Engineer: The target is a DUF1330 domain-containing protein from Gammaproteobacteria.

Target sequence: MPAFLIVHSKLTDADAFEHYVKAAGPSLERYQGTYLLGGSLSEVLEGSHDKDRTVIFQFPSIEDAKSWYQSEEYRSVKPLREHTGAFDFVLVNSF

Starting antibody Fv, numbered sequentially along each chain: VH: QVQLQQSAAELARPGASVKMSCKASGYDFTDYWMHWVKQRPGQGLEWIGYINPANDKTEYNQNFKDKTTLTADKSSSTAYMQLNSLTSEDSAVYYCARFIFSEGEGYWGQGTLVTVSA VL: DIVLTQSPASLAVSLGQRATISCRASESVLLLGKNYMNWFQQTPGQPPKLLIYGASNLQSGVPARFSGSGSGTDFSLNIHPMEEDDTAMYFCQQDLKYPYTFGGGTKLEIK

Predicted complex (target, then binder):
């Protein structure tokens, strides 16, 4: 069952965020994560939402996504994301 | 309007040091990294490194690690590059630049010419 | 380091014709569906000017006669139709891995 990593963000340092993406991206690919889509907030139609960017990655399974997130490879570069913005990392299964 | 104003041309002797400046205006200096690029006639372009003015973190091309020092002064919105132990190989135009290529941003200073002659 | 090899080193093109400049990277610059390859134009006495970012995205204010293509290791800049103002040096540049690197440049002239 494919799994989806949904990342909502609000950036405060775009240069530092790009640096993080270039360092972390290879680990995501090694765990078979792929870029699905991304975009910026147009408007909130209902409810509340405090981020203004959304990116979605697809993994072959929830276990692949969890293994990536918990891997030493990702953990070694995860600190590069600190102070680049605010993030919600949400992992969902397909129905 | 983003502007990067670089200091005047330098004429120096072998073995000396020079320090050039890049003054930023039209934006918050600490919000963006500053990159430096060398261009020798006929040698093309070489990336030297960057400095993050918010925290003074730097990254250097290995070829320039022992040659150059990047610094920034938040109070004057000015980035600096010092070249040490000059040789004729250091004669070039040096650019400061602000890049976020993923967003199509590429602002360059006008360049500082360094001429090293005996 | 990622080495960028441009070809040709020099190119003369008649007004109104197509100019094509190639750039080959020693390693892929593709990461998560995005190519970290940019193209710059430089006229004498001026700093470089960004034309194309992300292999194929036209920078704001750059004429539509410029276009970029390619993926992974092989990239091209196309200029069609060639105009007088396009006489310049052209450089490809990768921003995936430090150190960022540039191609050796292509001198483009009117034939």
């Amino acid at each position: 069952m494919p799994a989806f990593l949904i990342v909502h963000s609000k950036l405060t340092d775009a240069d530092a965020f790009e640096h993080y993406v270039k360092a972390a991206g290879p680990s995501l690919e090694r765990y078979q994560g792929t870029y699905l889509l991304g975009g910026s907030l147009s408007e909130v139609l209902e409810g509340s939402h405090d981020k203004d960017r959304t990116v979605i990655f697809q993994f072959p399974s929830i276990e692949d996504a969890k293994s990536w997130y918990q891997s030493e490879e990702y953990r070694s570069v995860k600190p590069l994301r600190e102070h680049t913005g605010a993030f919600d990392f949400v992992l969902v299964n397909s129905f | 309007q983003v502007q990067l104003q670089q200091s005047a041309a330098e004429l120096a002797r072998p073995g000396a040091s020079v320090k050039m400046s890049c003054k930023a205006s039209g934006y918050d200096f600490t919000d963006y990294w500053m990159h430096w690029v060398k261009q020798r006639p006929g040698q093309g372009l070489e990336w030297i490194g960057y400095i993050n003015p918010a925290n003074d973190k730097t990254e250097y091309n290995q070829n320039f690690k022992d040659k150059t020092t990047l610094t920034a002064d938040k109070s004057s919105s000015t980035a600096y590059m010092q070249l040490n132990s000059l040789t004729s190989e250091d004669s070039a135009v040096y650019y400061c630049a602000r890049f976020i290529f993923s967003e199509g941003e590429g602002y360059w200073g006008q360049g500082t010419l360094v001429t090293v002659s005996a | 380091d990622i080495v960028l090899t441009q070809s040709p080193a020099s190119l003369a093109v008649s007004l109104g014709q197509r100019a094509t400049i190639s750039c080959r990277a020693s390693e892929s610059v593709l990461l998560l569906g995005k190519n970290y390859m940019n193209w710059f134009q430089q006229t004498p006495g001026q700093p470089p000017k960004l034309l194309i970012y992300g292999a194929s995205n036209l920078q704001s204010g750059v004429p539509a006669r410029f276009s970029g293509s390619g993926s992974g290791t092989d990239f091209s800049l196309n200029i069609h139709p060639m105009e007088e103002d396009d006489t310049a040096m052209y450089f490809c540049q990768q921003d995936l891995k430090y150190p960022y690197t540039f191609g050796g440049g292509t001198k483009l002239e009117i034939k």

Analyst: All structures and effects here come from computational prediction, not measurement.

Engineer: The first candidate combines VH N52D with VL L32D and Y100G. VH Asn52 grazes target Asp13, and VL Tyr100 hydrogen-bonds to target Lys22. VL Leu32, in CDR-L1, rests against target Gly25, Glu29 and Phe57, with a backbone hydrogen bond to Glu29. What happens?

Analyst: Predicted binding is much weaker, and no reliable pose emerges. Aspartate probably suits neither the greasy Phe57 nor the acidic Glu29, and glycine cannot replace tyrosine's hydroxyl.

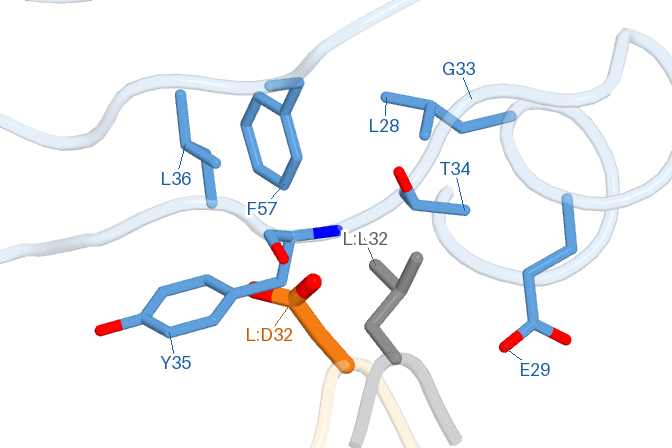
VL L32D near target Leu28, Glu29 and Phe57, with the old side chain gray, the new one orange and target residues blue. Here and below, any dashes link polar atoms that lie close in one sampled model; some don't hold up in repeat predictions, and the text doesn't count them.

Engineer: Back on the starting design, what about VH D31Y and I100S with VL L31Y? VH Asp31 brushes target Asp13 and Asp15, VH Ile100 packs against Asp15, and VL Leu31 lies along the target's helix at Lys22, Gly25, Pro26 and Glu29.

Analyst: The predicted effect is strongly negative, with no dependable placement. Tyrosine may fit that helical surface poorly, while serine offers less packing than isoleucine.

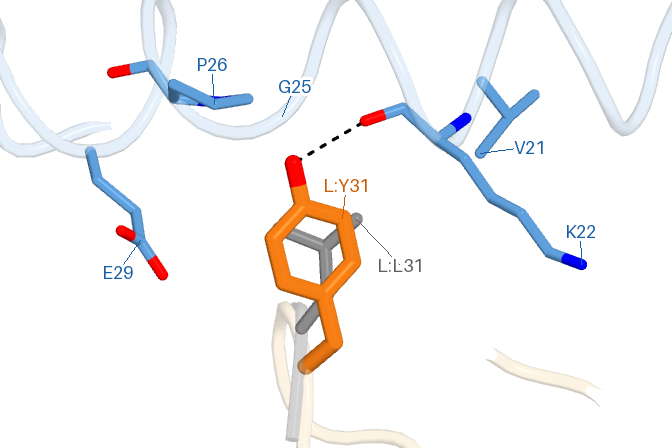
VL L31Y beside target Lys22, Gly25, Pro26 and Glu29.

Engineer: Next is VH S102D with VL L32Y and D95S. VH Ser102 hydrogen-bonds to target Glu18, VL Leu32 meets target Phe57, and VL Asp95 holds target Lys22 through a salt bridge and a backbone hydrogen bond.

Analyst: This gives far weaker predicted binding and an uncertain pose. Charge is a plausible cause, since an acid arrives beside Glu18 and another leaves Lys22, though the added ring could matter too.

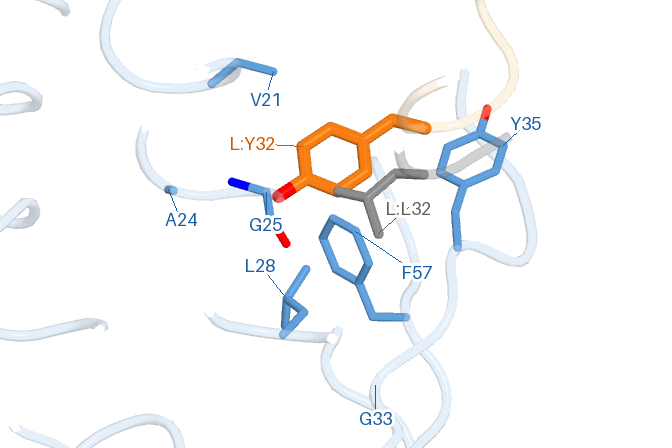
VL L32Y with target Gly25, Leu28, Tyr35 and Phe57.

Engineer: Suppose we make VL L31S, Y36G and Y100N. VL Leu31 and Tyr36 both lean on target Lys22, and VL Tyr100 hydrogen-bonds to it.

Analyst: Predicted binding becomes much weaker, without a trustworthy complex. Lysine has a long hydrocarbon stem, and shrinking three neighbors at once probably leaves it uncovered.

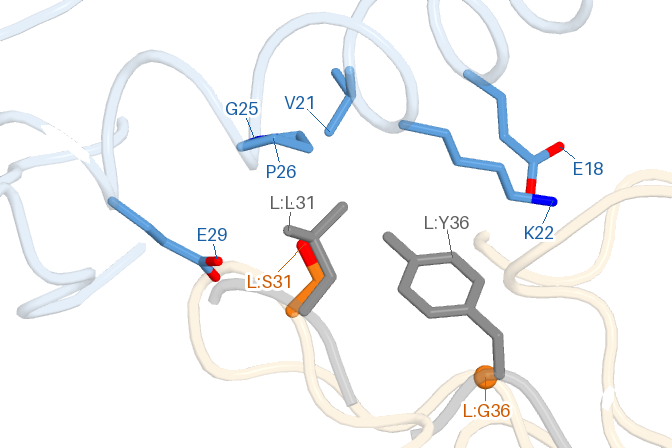
VL L31S and Y36G around target Glu18, Lys22 and Pro26.

Engineer: How about VH Y32F and F99G with VL Y36R? VH Tyr32 and Phe99 only skim target Asp15, while VL Tyr36 packs against target Lys22.

Analyst: The prediction is sharply negative, and the pose is unresolved. Arginine may repel Lys22, and glycine could loosen CDR-H3.

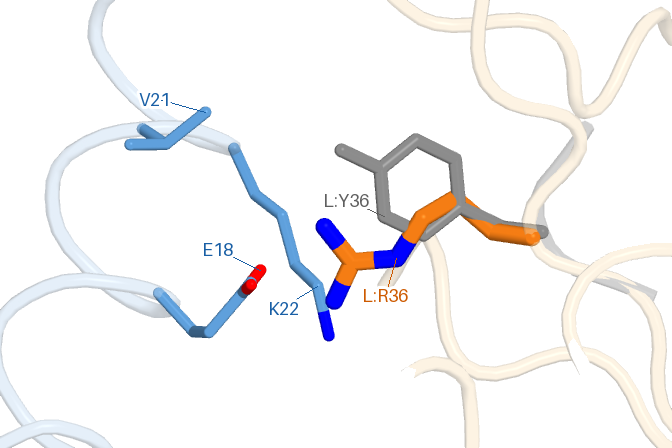
VL Y36R near target Glu18, Val21 and Lys22.

Engineer: Now take VH S102K and E103W with VL L31H. VH Ser102 bonds to target Glu18, VH Glu103 just reaches target Ala14, and VL Leu31 covers target Gly25 and Pro26.

Analyst: Predicted binding is far weaker, with no convincing arrangement. Lysine could in principle pair with Glu18, but the extra bulk in CDR-H3 or the polar histidine on the helix may outweigh that.

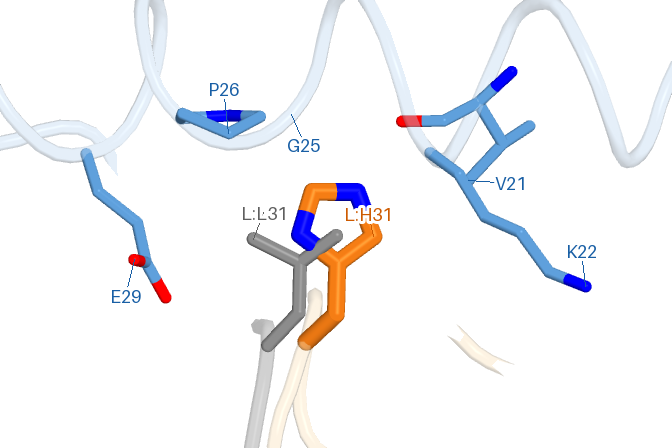
VL L31H facing target Lys22, Gly25 and Pro26.

Engineer: And VH W33F and S102W with VL L31F? VH Trp33, in CDR-H1, spans target Asp15, Ala16 and His19, with a backbone hydrogen bond to Asp15. VH Ser102 and VL Leu31 have their original helix contacts.

Analyst: A large negative effect is predicted, and the pose is unreliable. Phenylalanine likely covers less than VH Trp33 does, while the other two rings may crowd the helix.

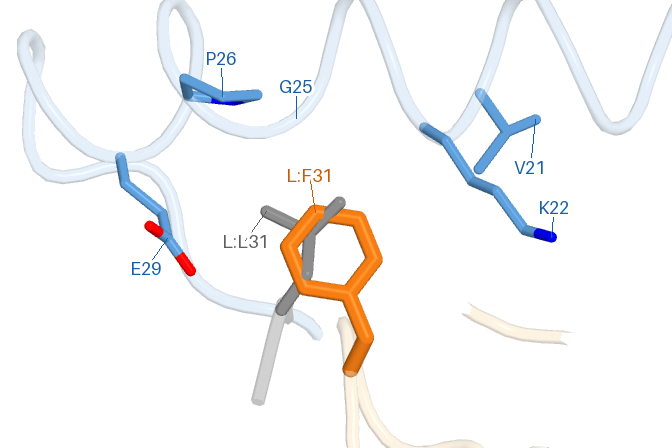
VL L31F alongside target Val21, Lys22, Gly25 and Pro26.

Engineer: Another candidate has VH S102R with VL L31A and K34R. Target Glu18 bonds to VH Ser102 and lightly touches VL Lys34, and VL Leu31 sits over target Gly25.

Analyst: Predicted binding is much weaker, with no settled pose. Arginines near a glutamate look attractive, but they may not fit, and alanine probably sacrifices leucine's packing.

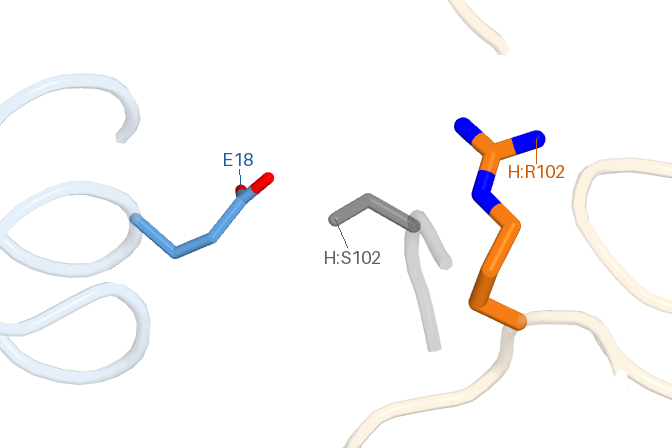
VH S102R next to target Glu18.

Engineer: What do VL L32Y, K34F and L96W do? VL Leu32 contacts target Gly25, Glu29 and Phe57. VL Lys34 grazes target Glu18, and VL Leu96 grazes target Lys22.

Analyst: Their predicted effect is heavily negative, and no credible complex forms. Three aromatic rings may be too bulky here, and a positive charge near Glu18 is gone.

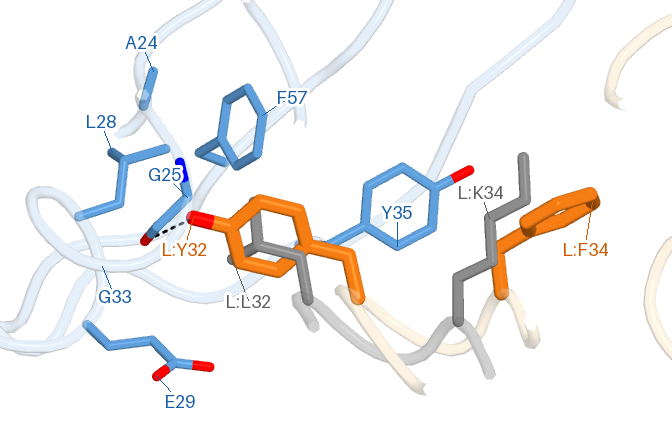
VL L32Y and K34F, shown with target Gly25, Leu28, Glu29 and Phe57.

Engineer: Consider VH A54K and I100L with VL M37L. VH Ile100, in CDR-H3, packs against target Asp15. Neither VH Ala54, in CDR-H2, nor VL Met37 has a stable target contact.

Analyst: Predicted binding is stronger, making this the best design so far. VH Lys54 forms a salt bridge with Asp13 in a target loop, and VH Leu100 packs against both Ala14 and Asp15. VL Leu37 stays out of contact. The long lysine plausibly reaches an acid that alanine cannot, and leucine's different branching may fit the helix better, but their contributions cannot be separated. All three mutations carry forward.

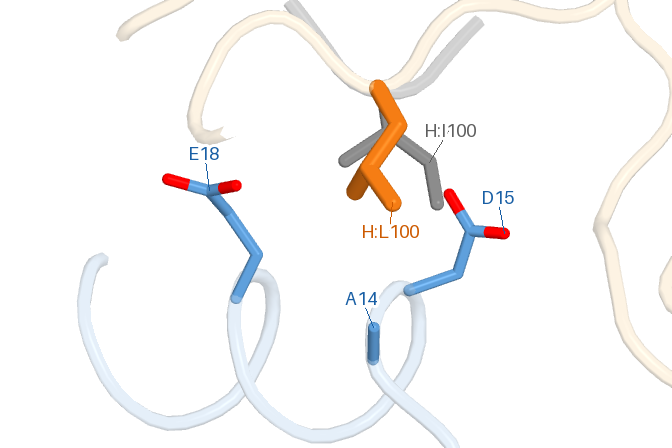
VH I100L against target Ala14, Asp15 and Glu18.

Engineer: On that design, what about VH F99I with VL L31F and L32G? VH Phe99 brushes target Asp15, and the two VL leucines cover the target's helix from Lys22 to Glu29, plus Phe57.

Analyst: Against the best design so far, predicted binding is much weaker and the pose indeterminate. A ring beside a glycine probably cannot reproduce the leucine pair's shape.

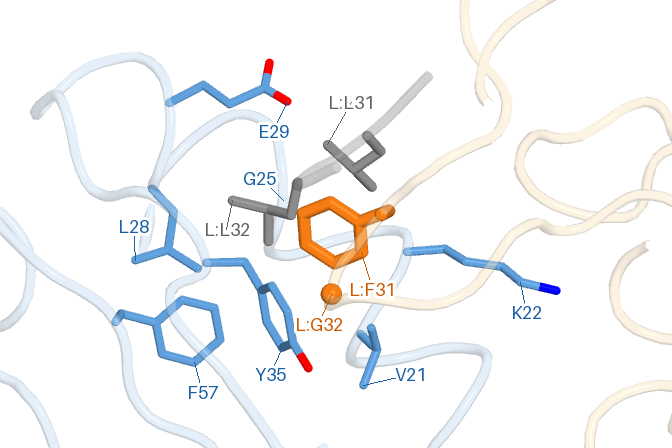
VL L31F and L32G near target Lys22, Gly25, Glu29 and Phe57.

Engineer: Then there is VL L31E, L96I and Y98F. VL Leu31 touches target Lys22 through Glu29, VL Leu96 skims Lys22, and VL Tyr98 rests on target His19.

Analyst: The predicted effect is very negative, with no firm pose. The glutamate is the likeliest suspect, putting charge on a packing surface near Glu29, though the two milder mutations are not cleared.

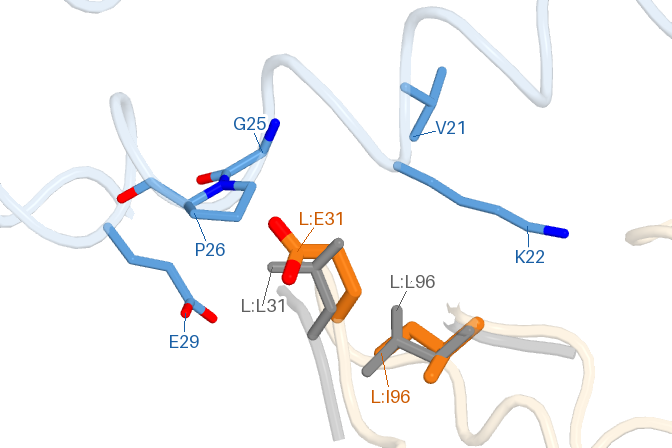
VL L31E among target Lys22, Gly25, Pro26 and Glu29.

Engineer: What follows from VH Y32R and Y50T with VL L32E? VH Tyr32 grazes target Asp15, VH Tyr50 grazes target His19, and VL Leu32 packs against target Gly25, Glu29 and Phe57.

Analyst: Predicted binding is far weaker. VH Arg32 packs against Asp15, VH Thr50 has no lasting contact, and VL Glu32 lies against target Tyr35 and Phe57. VL Leu31 trades Gly25 and Pro26 for Val21, VH Trp33 loses Ala16, and VL Asp95 ends up near the like-charged Glu18. This suggests the antibody shifts into a poorer fit.

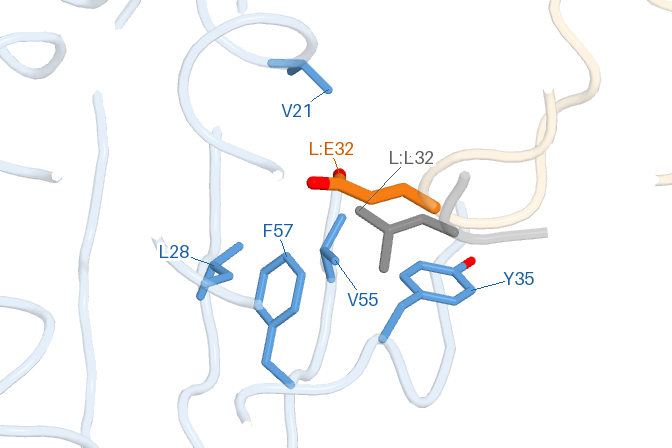
VL L32E with target Leu28, Tyr35 and Phe57.

Engineer: How do VH Y32K and E103R with VL L31W fare? VH Tyr32 and Glu103 lightly touch target Asp15 and Ala14, respectively, and VL Leu31 lies along the helix around Gly25.

Analyst: They have a large negative predicted effect. VH Lys32 gains a salt bridge with Asp15, while VH Arg103 has no stable contact. VL Trp31 packs against target Gly25 and Leu28, and VL Leu32 picks up Val21 and Tyr35. However, VH Trp33 loses its packing and hydrogen bond with Asp15, and VH Leu100 loses Ala14. The new salt bridge apparently cannot offset that disruption.

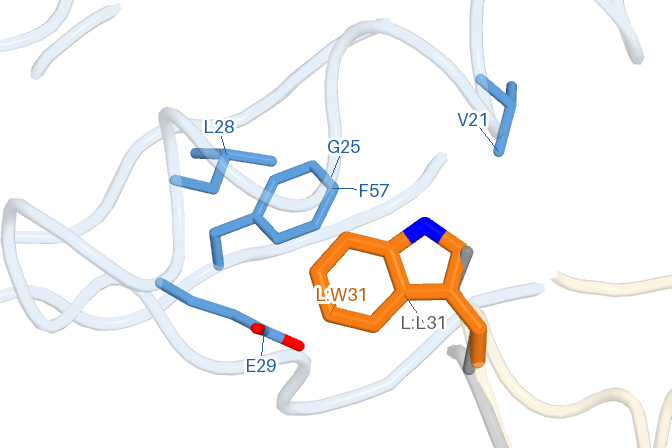
VL L31W beside target Val21, Gly25 and Leu28.

Engineer: What about VH D31M, N52S and F99L? VH Asp31 brushes target Asp13 and Asp15, VH Asn52 now has no stable contact, and VH Phe99 skims Asp15.

Analyst: The predicted effect is positive, so all three are kept. VH Met31 packs against target Thr12 and makes a backbone-to-backbone hydrogen bond with Ala14. VH Ser52 grazes Asp13, and VH Leu99 has no persistent contact. VH Tyr32 now packs against Ala14, and VH Lys54 hydrogen-bonds to Thr12. Meanwhile, VL Asp95 loses its salt bridge with Lys22, VL Leu31 loses Glu29, and VL Tyr98 loses His19. Removing an acid beside two target aspartates may let CDR-H1 settle closer, though no mutation is tested alone.

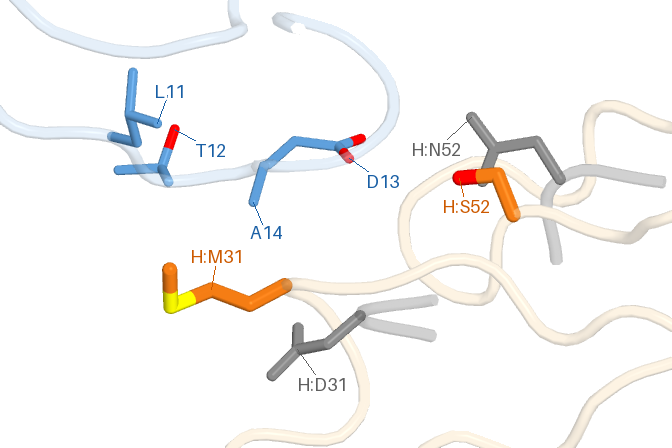
VH D31M and N52S near target Thr12, Asp13 and Ala14.

Engineer: Which design is best overall?

Analyst: This last one, with VH D31M, N52S, A54K, F99L and I100L plus VL M37L. Its predicted binding is much stronger than the starting design's, and its interface is modelled with confidence.

Final sequences: VH: QVQLQQSAAELARPGASVKMSCKASGYDFTMYWMHWVKQRPGQGLEWIGYISPKNDKTEYNQNFKDKTTLTADKSSSTAYMQLNSLTSEDSAVYYCARLLFSEGEGYWGQGTLVTVSA VL: DIVLTQSPASLAVSLGQRATISCRASESVLLLGKNYLNWFQQTPGQPPKLLIYGASNLQSGVPARFSGSGSGTDFSLNIHPMEEDDTAMYFCQQDLKYPYTFGGGTKLEIK

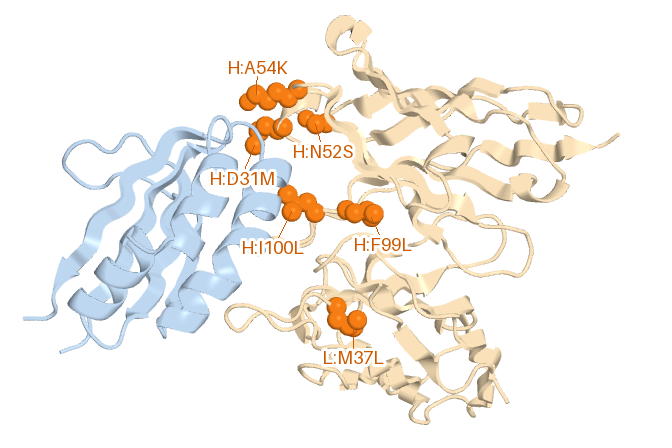
The final complex, with the target pale blue, the binder pale orange and side chains that differ from the start as orange spheres.

Engineer: So what does this target want from a binder?

Analyst: The predictions favor a grip along its helix and the preceding loop. At the loop end, they favor an uncharged VH Met31 against Thr12 and a long, basic VH Lys54 by Thr12 and Asp13. Aromatic VH Tyr32 and Trp33 and aliphatic VH Leu100 cover Ala14 through His19.

Midway, target Glu18 takes a salt bridge from VL Lys34 and a hydrogen bond from VL Tyr36. Target Lys22 packs against that tyrosine and hydrogen-bonds with VL Asp95 and Tyr100. Farther along, VL Leu31 and Leu32 provide medium-sized hydrophobic side chains against Gly25, Pro26 and Leu28.

The predictions argue against making either leucine aromatic, charged or small, stripping the tyrosines around Lys22, or adding charge at the expense of packing. Every candidate that changes either leucine has far weaker predicted binding, although each carries other mutations, so these preferences remain inferences.